The target, a metal-dependent hydrolase from Anaerolineae: MDPLTHALITCIFFGKDKASLAAGVGPDLPFWTVYYPQVLRSGGVRHVLITGDWPAASPALKVAYDATHSLALVGIVAILARTLTGRIPRSLLAWALHILVDIPTHGRAWSPRIFWPLSDYAFAGLSWVEVATPTLVKLLRWVGR

The starting design, a minibinder of 76 residues: SMRRMILSPNRIRDLIYKAMYERQIKELEEEIKEAKKGNNDTGYSLEELEMMLKNAKKMLKQANKDLEMVEEEMAQ

In silico complex, binder last:
């Protein structure tokens, strides 16, 4: 999902807690810091929406994205946190919530590999970008005029 | 097993994609037809509309192929 939707959902469940907000939005940083610039270099958002020529994710981006979307990794970190401090921080729950929101709303290469790196299993959901594309194309017509 | 595949989330997803891209193709074909008559108020050139149509047809082919794969998995 987009960053604003993740931020809203995180605030609904965890309030204004800064650590939880960072954990609820932060897992998509590899996408926004690495992949989004690739889209801009490929002709920009308008161009890729018209042509469908979305750039391929690099192997390094794929590893970073899979790591930030792994429920298995969240679970390992939660076990470690409980062992070392006696509690599980709310921010780990916010991280898990981010991944759970992405499962039904992401498809194809962007489906969360929730058992990464132990398994490549991913449920392929309905891509919110593909669903929204007709509306985004119409909005870009209107704004660009 | 077959009953489970009929209700498969993968099948439902791909049916939704199929319906989405069929609708997009229909709308684009009408817009292109009107643009060729000189009635182009879409904000996109005829070339850009034809690129969108080409992509929508490609995605519909993929949705149909994915549905065939789901049916093959159901037969295992």
């Amino acid at each position: 999902m987009d960053p604003l939707t993740h931020a809203l959902i995180t605030c609904i469940f965890f309030g204004k807690d800064k650590a939880s907000l960072a954990a609820g939005v932060g897992p998509d940083l590899p996408f926004w810091t690495v992949y989004y610039p690739q889209v801009l270099r490929s002709g920009g958002v308008r161009h890729v929406l018209i042509t469908g020529d979305w750039p391929a994710a690099s192997p390094a981006l794929k590893v970073a994205y899979d790591a930030t979307h792994s429920l298995a990794l969240v679970g390992i970190v939660a076990i470690l946190a409980r062992t070392l401090t006696g509690r599980i921080p709310r921010s780990l729950l916010a991280w898990a919530l981010h991944i759970l929101v992405d499962i039904p709303t992401h498809g194809r290469a962007w489906s969360p590999r929730i058992f990464w790196p132990l398994s490549d299993y991913a449920f392929a959901g309905l891509s919110w970008v593909e669903v929204a594309t007709p509306t985004l194309v119409k909005l870009l017509r209107w704004v660009g005029r | 097993s077959m009953r489970r595949m009929i209700l498969s989330p993968n099948r439902i997803r791909d049916l939704i994609y199929k319906a989405m891209y069929e609708r997009q193709i229909k709308e684009l074909e009408e817009e292109i037809k009107e643009a060729k008559k000189g009635n182009n108020d879409t904000g996109y050139s005829l070339e850009e509309l034809e690129m969108m149509l080409k992509n929508a047809k490609k995605m519909l082919k993929q949705a149909n192929k994915d549905l065939e794969m789901v049916e093959e998995e159901m037969a295992q």

The site on the target has three parts: a loop from Phe123 to Ser127, a helical face running from Glu130 through Pro134 and Val137 to Arg141, and a neighbouring patch around Arg46, Ile50 and Thr51. The binder's first helix lies along the loop and the helical face, while its connecting loop and second helix cover the patch. All structures and effects on binding described here are computed, and none has been measured.

Each mutant is compared with the baseline, the best design so far. We begin with phenylalanine in place of the binder's Pro9, and computed binding hardly moves. Proline rests against the target's Phe123, and the larger ring also reaches Gly125. Further along the helix, however, the binder's Met20 loses touch with target Glu130, and its Gln24 with Pro134, which may offset the gain.

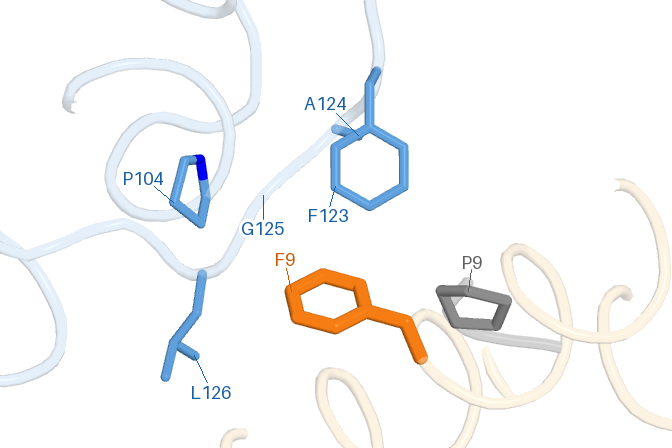
Phenylalanine in place of Pro9 near the target's Phe123 and Gly125, with the old side chain in gray, the new one in orange and target residues in blue. The close-ups each come from a single predicted structure, whose polar contacts are dashed; some don't hold up in repeat predictions, and the text doesn't count them.

With leucine in place of the binder's Tyr21, computed binding goes down sharply. The tyrosine donates a hydrogen bond to the target's Glu130, which a leucine side chain cannot do, and the mutant cannot be placed on the target with any confidence. That bond, or the ring that carries it, probably helps anchor the helix.

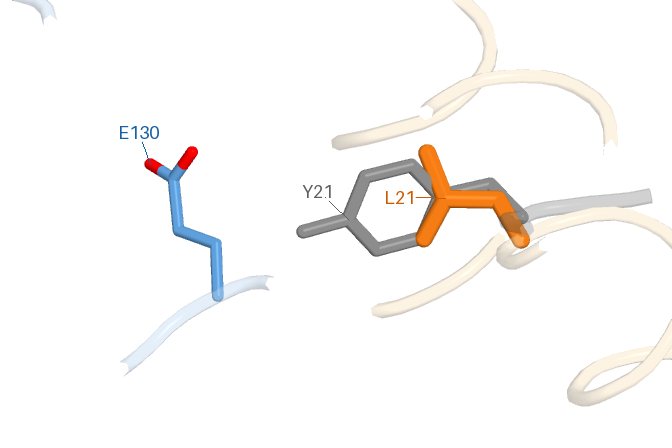
Leucine in place of Tyr21, with the target's Glu130.

Aspartate in place of Asn10, together with methionine in place of Gln24, leaves the modelled interface about as good as before. Position 10 only grazes the target's Phe123 and Ala124 with either side chain. Methionine sits more loosely on the target's Pro134 than glutamine does, while the binder's Met20 picks up a contact there.

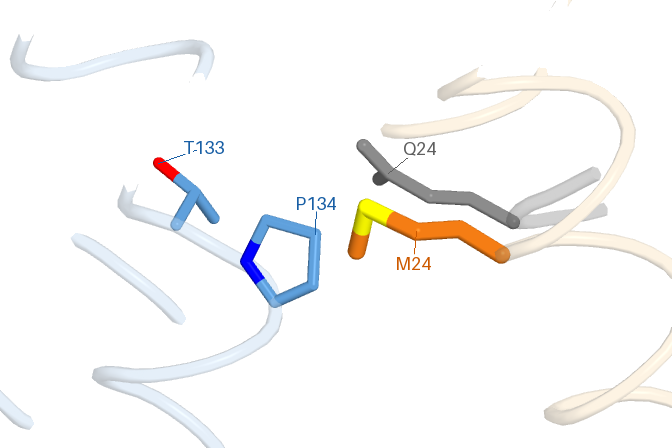
Methionine in place of Gln24, beside the target's Thr133 and Pro134.

A mutant with valine in place of Tyr21 and leucine in place of Glu31 is expected to be a far weaker binder. It has no reliable predicted position on the target. The swaps are not separated here, but Glu31 has no lasting contact to lose, whereas valine, like leucine, removes both the ring and the hydrogen bond to the target's Glu130. Position 21 is the likelier cause.

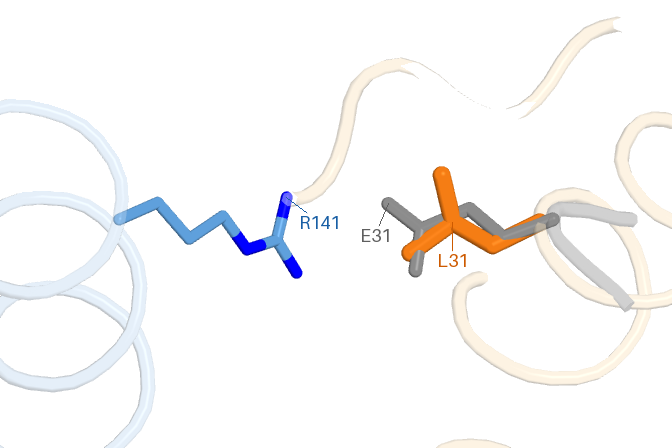
Leucine in place of Glu31 near the target's Arg141, with the mutant laid onto the earlier design's pose.

In the binder's connecting loop, glutamine in place of Thr42 makes little difference to computed binding. The hydrogen bond to the target's Arg141 comes from the binder's backbone, so it survives the swap. Glutamine adds some packing against that arginine, while the binder's Asn55 slips off target Thr51.

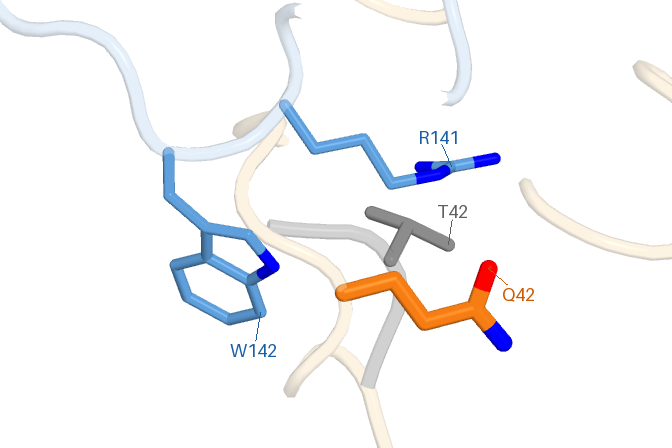
Glutamine in place of Thr42, with the target's Arg141 and Trp142.

Next door, asparagine in place of Asp41 gives a mutant expected to bind about as well as the baseline. Aspartate only brushes the target's Arg145, and asparagine only brushes Arg141. With no salt bridge at stake, the charge seems to matter little.

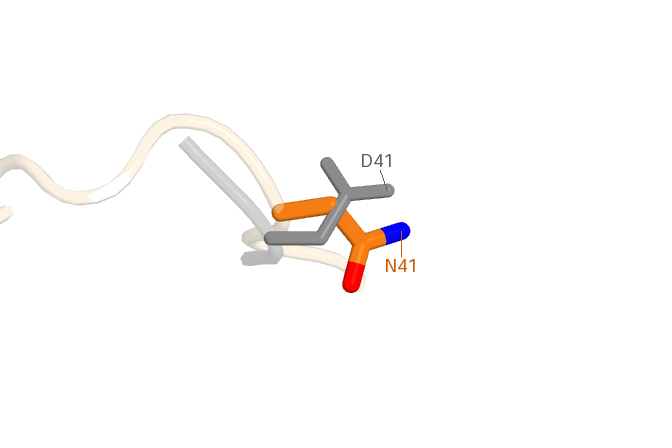
Asparagine in place of Asp41, with no target residue close enough to draw.

Phenylalanine in place of Pro9 returns, now with tryptophan in place of Tyr21, and the modelled interface improves. Phe9 again covers the target's Phe123 and Gly125. Tryptophan keeps the hydrogen bond to target Glu130, as its ring NH is also a donor, and lays its broad face against Glu130 and Thr133. Elsewhere, the binder's Ile6 reaches Phe123, Met20 reaches Pro134 and Glu27 forms a salt bridge with Lys138, though its Arg13 stops packing against Ala124.

Since Phe9 alone changes little, the tryptophan probably supplies the gain, either by itself or in concert with Phe9. Both swaps enter the baseline.

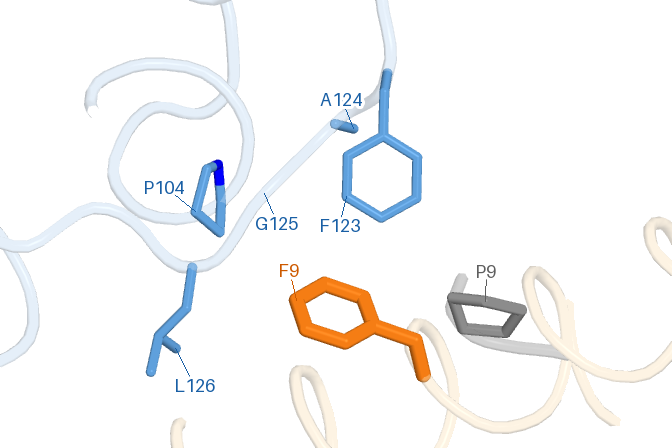
Phenylalanine in place of Pro9, by the target's Pro104 and the loop from Phe123 to Leu126.

Computed binding stays about level with methionine in place of Ile16 and leucine in place of Met59. Methionine lies on the target's Leu126 as isoleucine does, one hydrophobic side chain standing in for another. The shorter Leu59 draws back from target Glu130, and the binder's Trp21 gains a contact with Pro134.

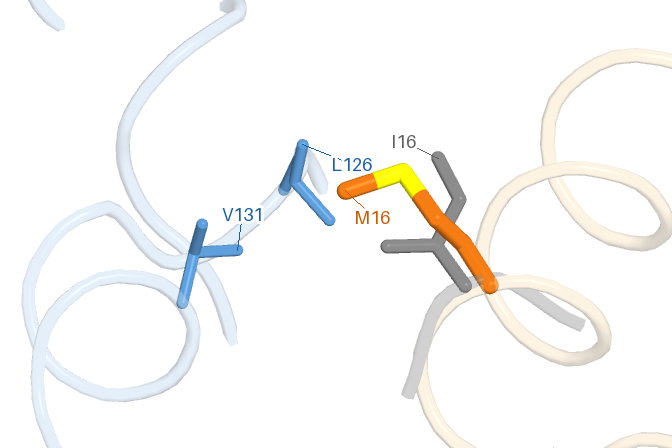
Methionine in place of Ile16, with the target's Leu126 and Val131.

Asparagine in place of both Glu31 and Asp41 has no clear effect on the modelled interface. In this baseline, Glu31 forms a salt bridge with the target's Arg141. The mutant loses that and the bridge from binder Glu27 to target Lys138, while its Tyr44 gains a hydrogen bond to the backbone of Arg141. Position 41 stays off the target. The two bridges appear dispensable, perhaps because water competes well for exposed charges.

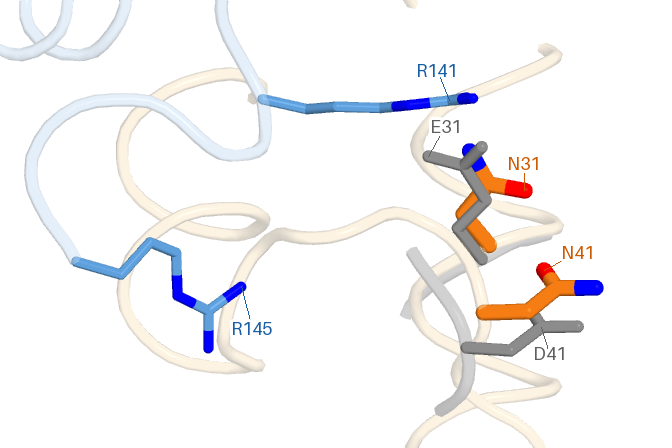
Asparagine in place of Asp41 and Glu31, with the target's Arg141 and Arg145.

With serine in place of Ala19 and alanine in place of Gln62, the design is expected to be neither a stronger nor a weaker binder. Position 19 has no regular contact before or after, and Gln62 gives up only a glancing touch on the target's Arg108.

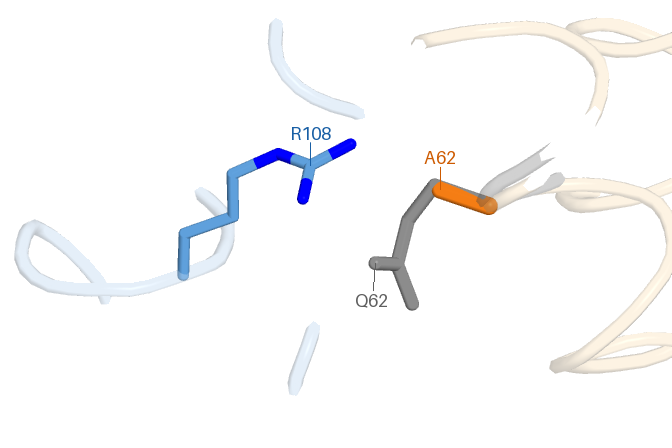
Alanine in place of Gln62, near the target's Arg108.

Glutamine in place of the binder's Trp21 makes the modelled interface deteriorate. The hydrogen bond to the target's Glu130 and the packing on Glu130 and Thr133 all disappear. The binder's Met20 and Met59 also let go of Glu130, and its Gln24 of Pro134, and new hydrogen bonds from Gly43 and Tyr44 in its loop do not compensate. Glutamine can donate a hydrogen bond in principle, yet holds none here. Taken with leucine and valine, this suggests that the position needs a donor mounted on a large, rigid ring.

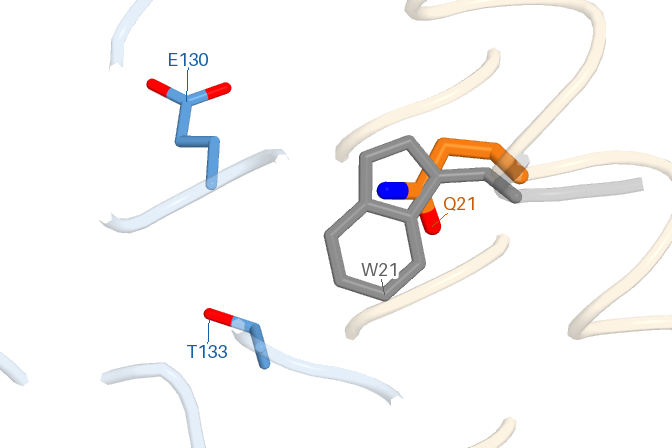
Glutamine in place of Trp21, with the target's Glu130 and Thr133.

Threonine in place of Ser45, paired with lysine in place of Met51, leaves computed binding essentially unchanged. Neither side chain at position 45 engages the target. Methionine lies against the target's Ile50, whereas lysine just skims Ile50 and Thr51. Other binder residues also cover that isoleucine, which may explain the tolerance.

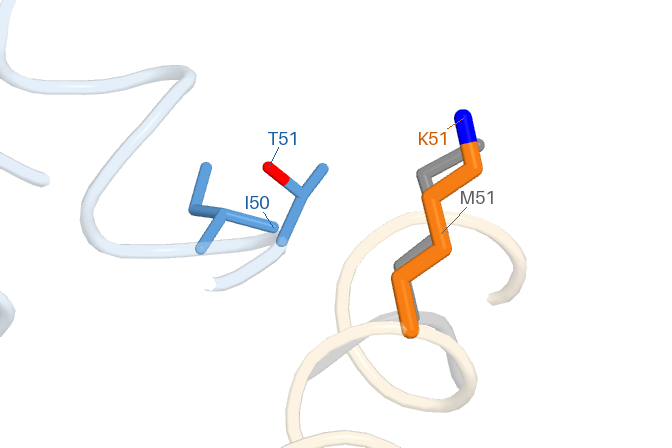
Lysine in place of Met51, beside the target's Ile50 and Thr51.

The modelled interface holds steady with methionine in place of Glu27 and phenylalanine in place of Tyr44. Methionine gives up the salt bridge to the target's Lys138 and only grazes Arg141. Phenylalanine lacks the hydroxyl that bonds to the backbone of target Val137, but it keeps the packing on Arg46, Ile50, Val137 and Arg141 and adds Leu140. The ring seems to count for more than the hydroxyl here.

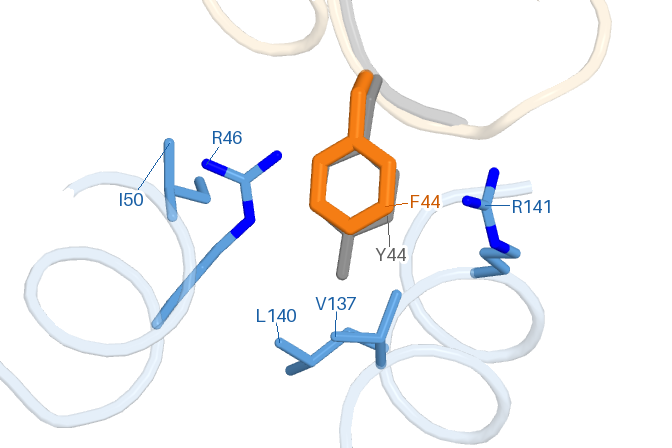
Phenylalanine in place of Tyr44, among the target's Arg46, Ile50, Val137, Leu140 and Arg141.

With tryptophan in place of the binder's Gln24, computed binding goes up. Glutamine touches only the target's Pro134, while tryptophan spans Pro134, Val137 and Lys138. Proline, valine and the carbon chain of lysine offer a largely nonpolar surface, and a wide ring plausibly buries more of it than glutamine or the methionine tried earlier. The binder's Tyr17 also takes over from Met20 on target Val131, and its Glu48 gains a salt bridge to Arg145. Trp24 joins the baseline.

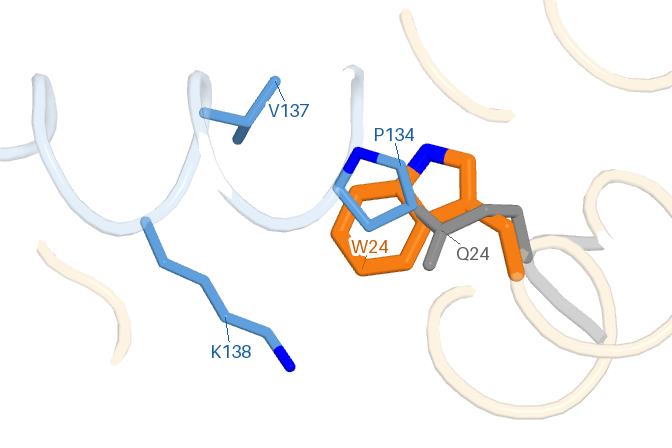
Tryptophan in place of Gln24, with the target's Pro134, Val137 and Lys138.

Alanine in place of Lys61, on the binder's second helix, barely shifts computed binding. Neither residue makes a lasting contact with the target. The bridge from binder Glu48 to target Arg145 drops out, for no reason evident from the contacts.

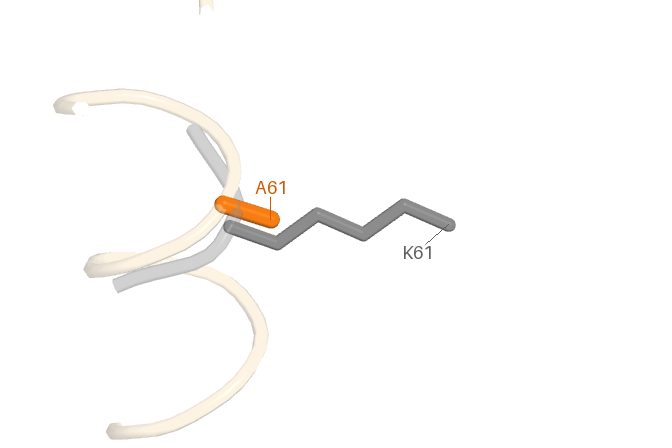
Alanine in place of Lys61, with no target residue within drawing range.

A mutant with asparagine in place of Glu48 is expected to bind much like the baseline. Glutamate pairs with the target's Arg46 and Arg145, and the neutral asparagine loses both salt bridges while staying against Ile50. These charge pairs apparently add little.

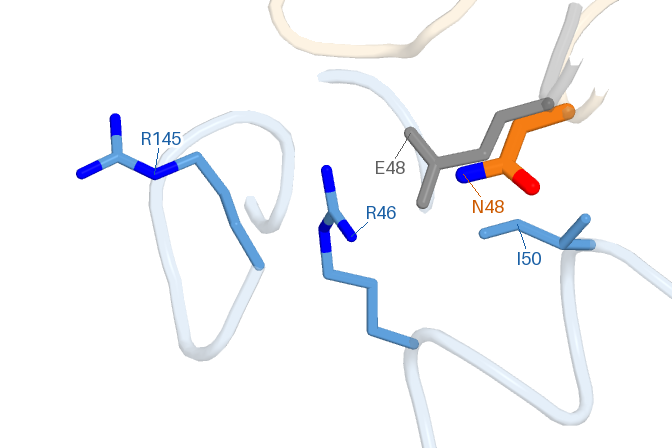
Asparagine in place of Glu48, with the target's Arg46, Ile50 and Arg145.

For leucine in place of Glu27, the modelled interface neither improves nor deteriorates appreciably. The salt bridge to the target's Lys138 goes, leucine finds no partner, and the binder's Trp24 loses its contact with that lysine. This suggests that the benefit of Trp24 lies mainly over target Pro134 and Val137.

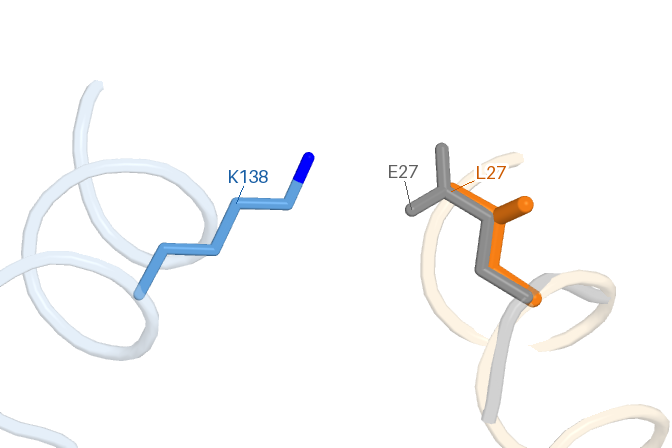
Leucine in place of Glu27, near the target's Lys138.

Glutamine in place of Glu22 and arginine in place of Lys26 leave computed binding about where it is. Both positions are on the binder's first helix, but neither engages the target before or after the swaps.

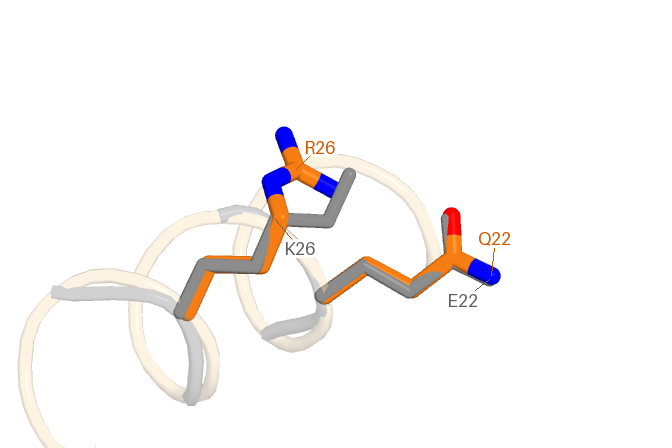
Glutamine in place of Glu22 and arginine in place of Lys26, with no target residue near enough to show.

The best design overall carries Phe9, Trp21 and Trp24. It is expected to be a far stronger binder than the start, and its interface is predicted with confidence.

Its sequence: SMRRMILSFNRIRDLIYKAMWERWIKELEEEIKEAKKGNNDTGYSLEELEMMLKNAKKMLKQANKDLEMVEEEMAQ

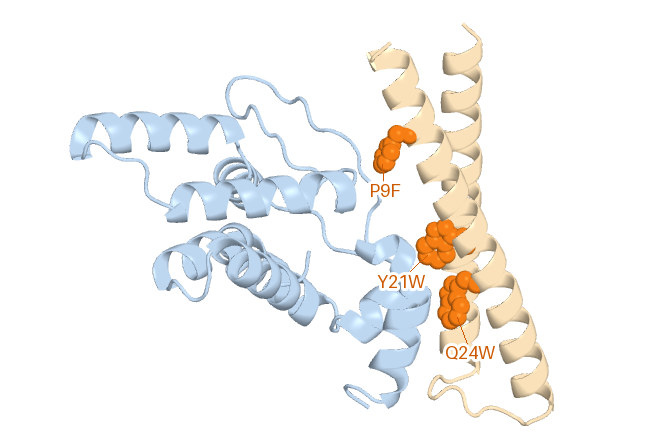
The whole final complex, with the target in pale blue, the binder in pale orange and the side chains that differ from the start as orange spheres.

For this target, the predictions favor large aromatic side chains on the binder's first helix, facing the stretch from Glu130 to Lys138. Binder position 21 is the most sensitive one tested, and does best with a ring that can donate a hydrogen bond to target Glu130. Tyrosine serves and tryptophan appears better, while leucine, valine and glutamine are the side chains to avoid. Position 24 favors tryptophan over the target's Pro134 and Val137. Phenylalanine fits at position 9, though it brings no clear gain alone.

Around that core, the models retain a hydrophobic residue at binder position 16 on target Leu126, and either tyrosine or phenylalanine at position 44 against Ile50 and Val137. The binder's Arg13 and Tyr17 hydrogen bond to the backbone of the target's loop, and its Met20 and Met52 add packing, but none of these four is varied, so their importance is untested. Salt bridges from binder positions 27, 31 and 48 can be lost at little predicted cost, and swaps away from the interface offer no evident gain.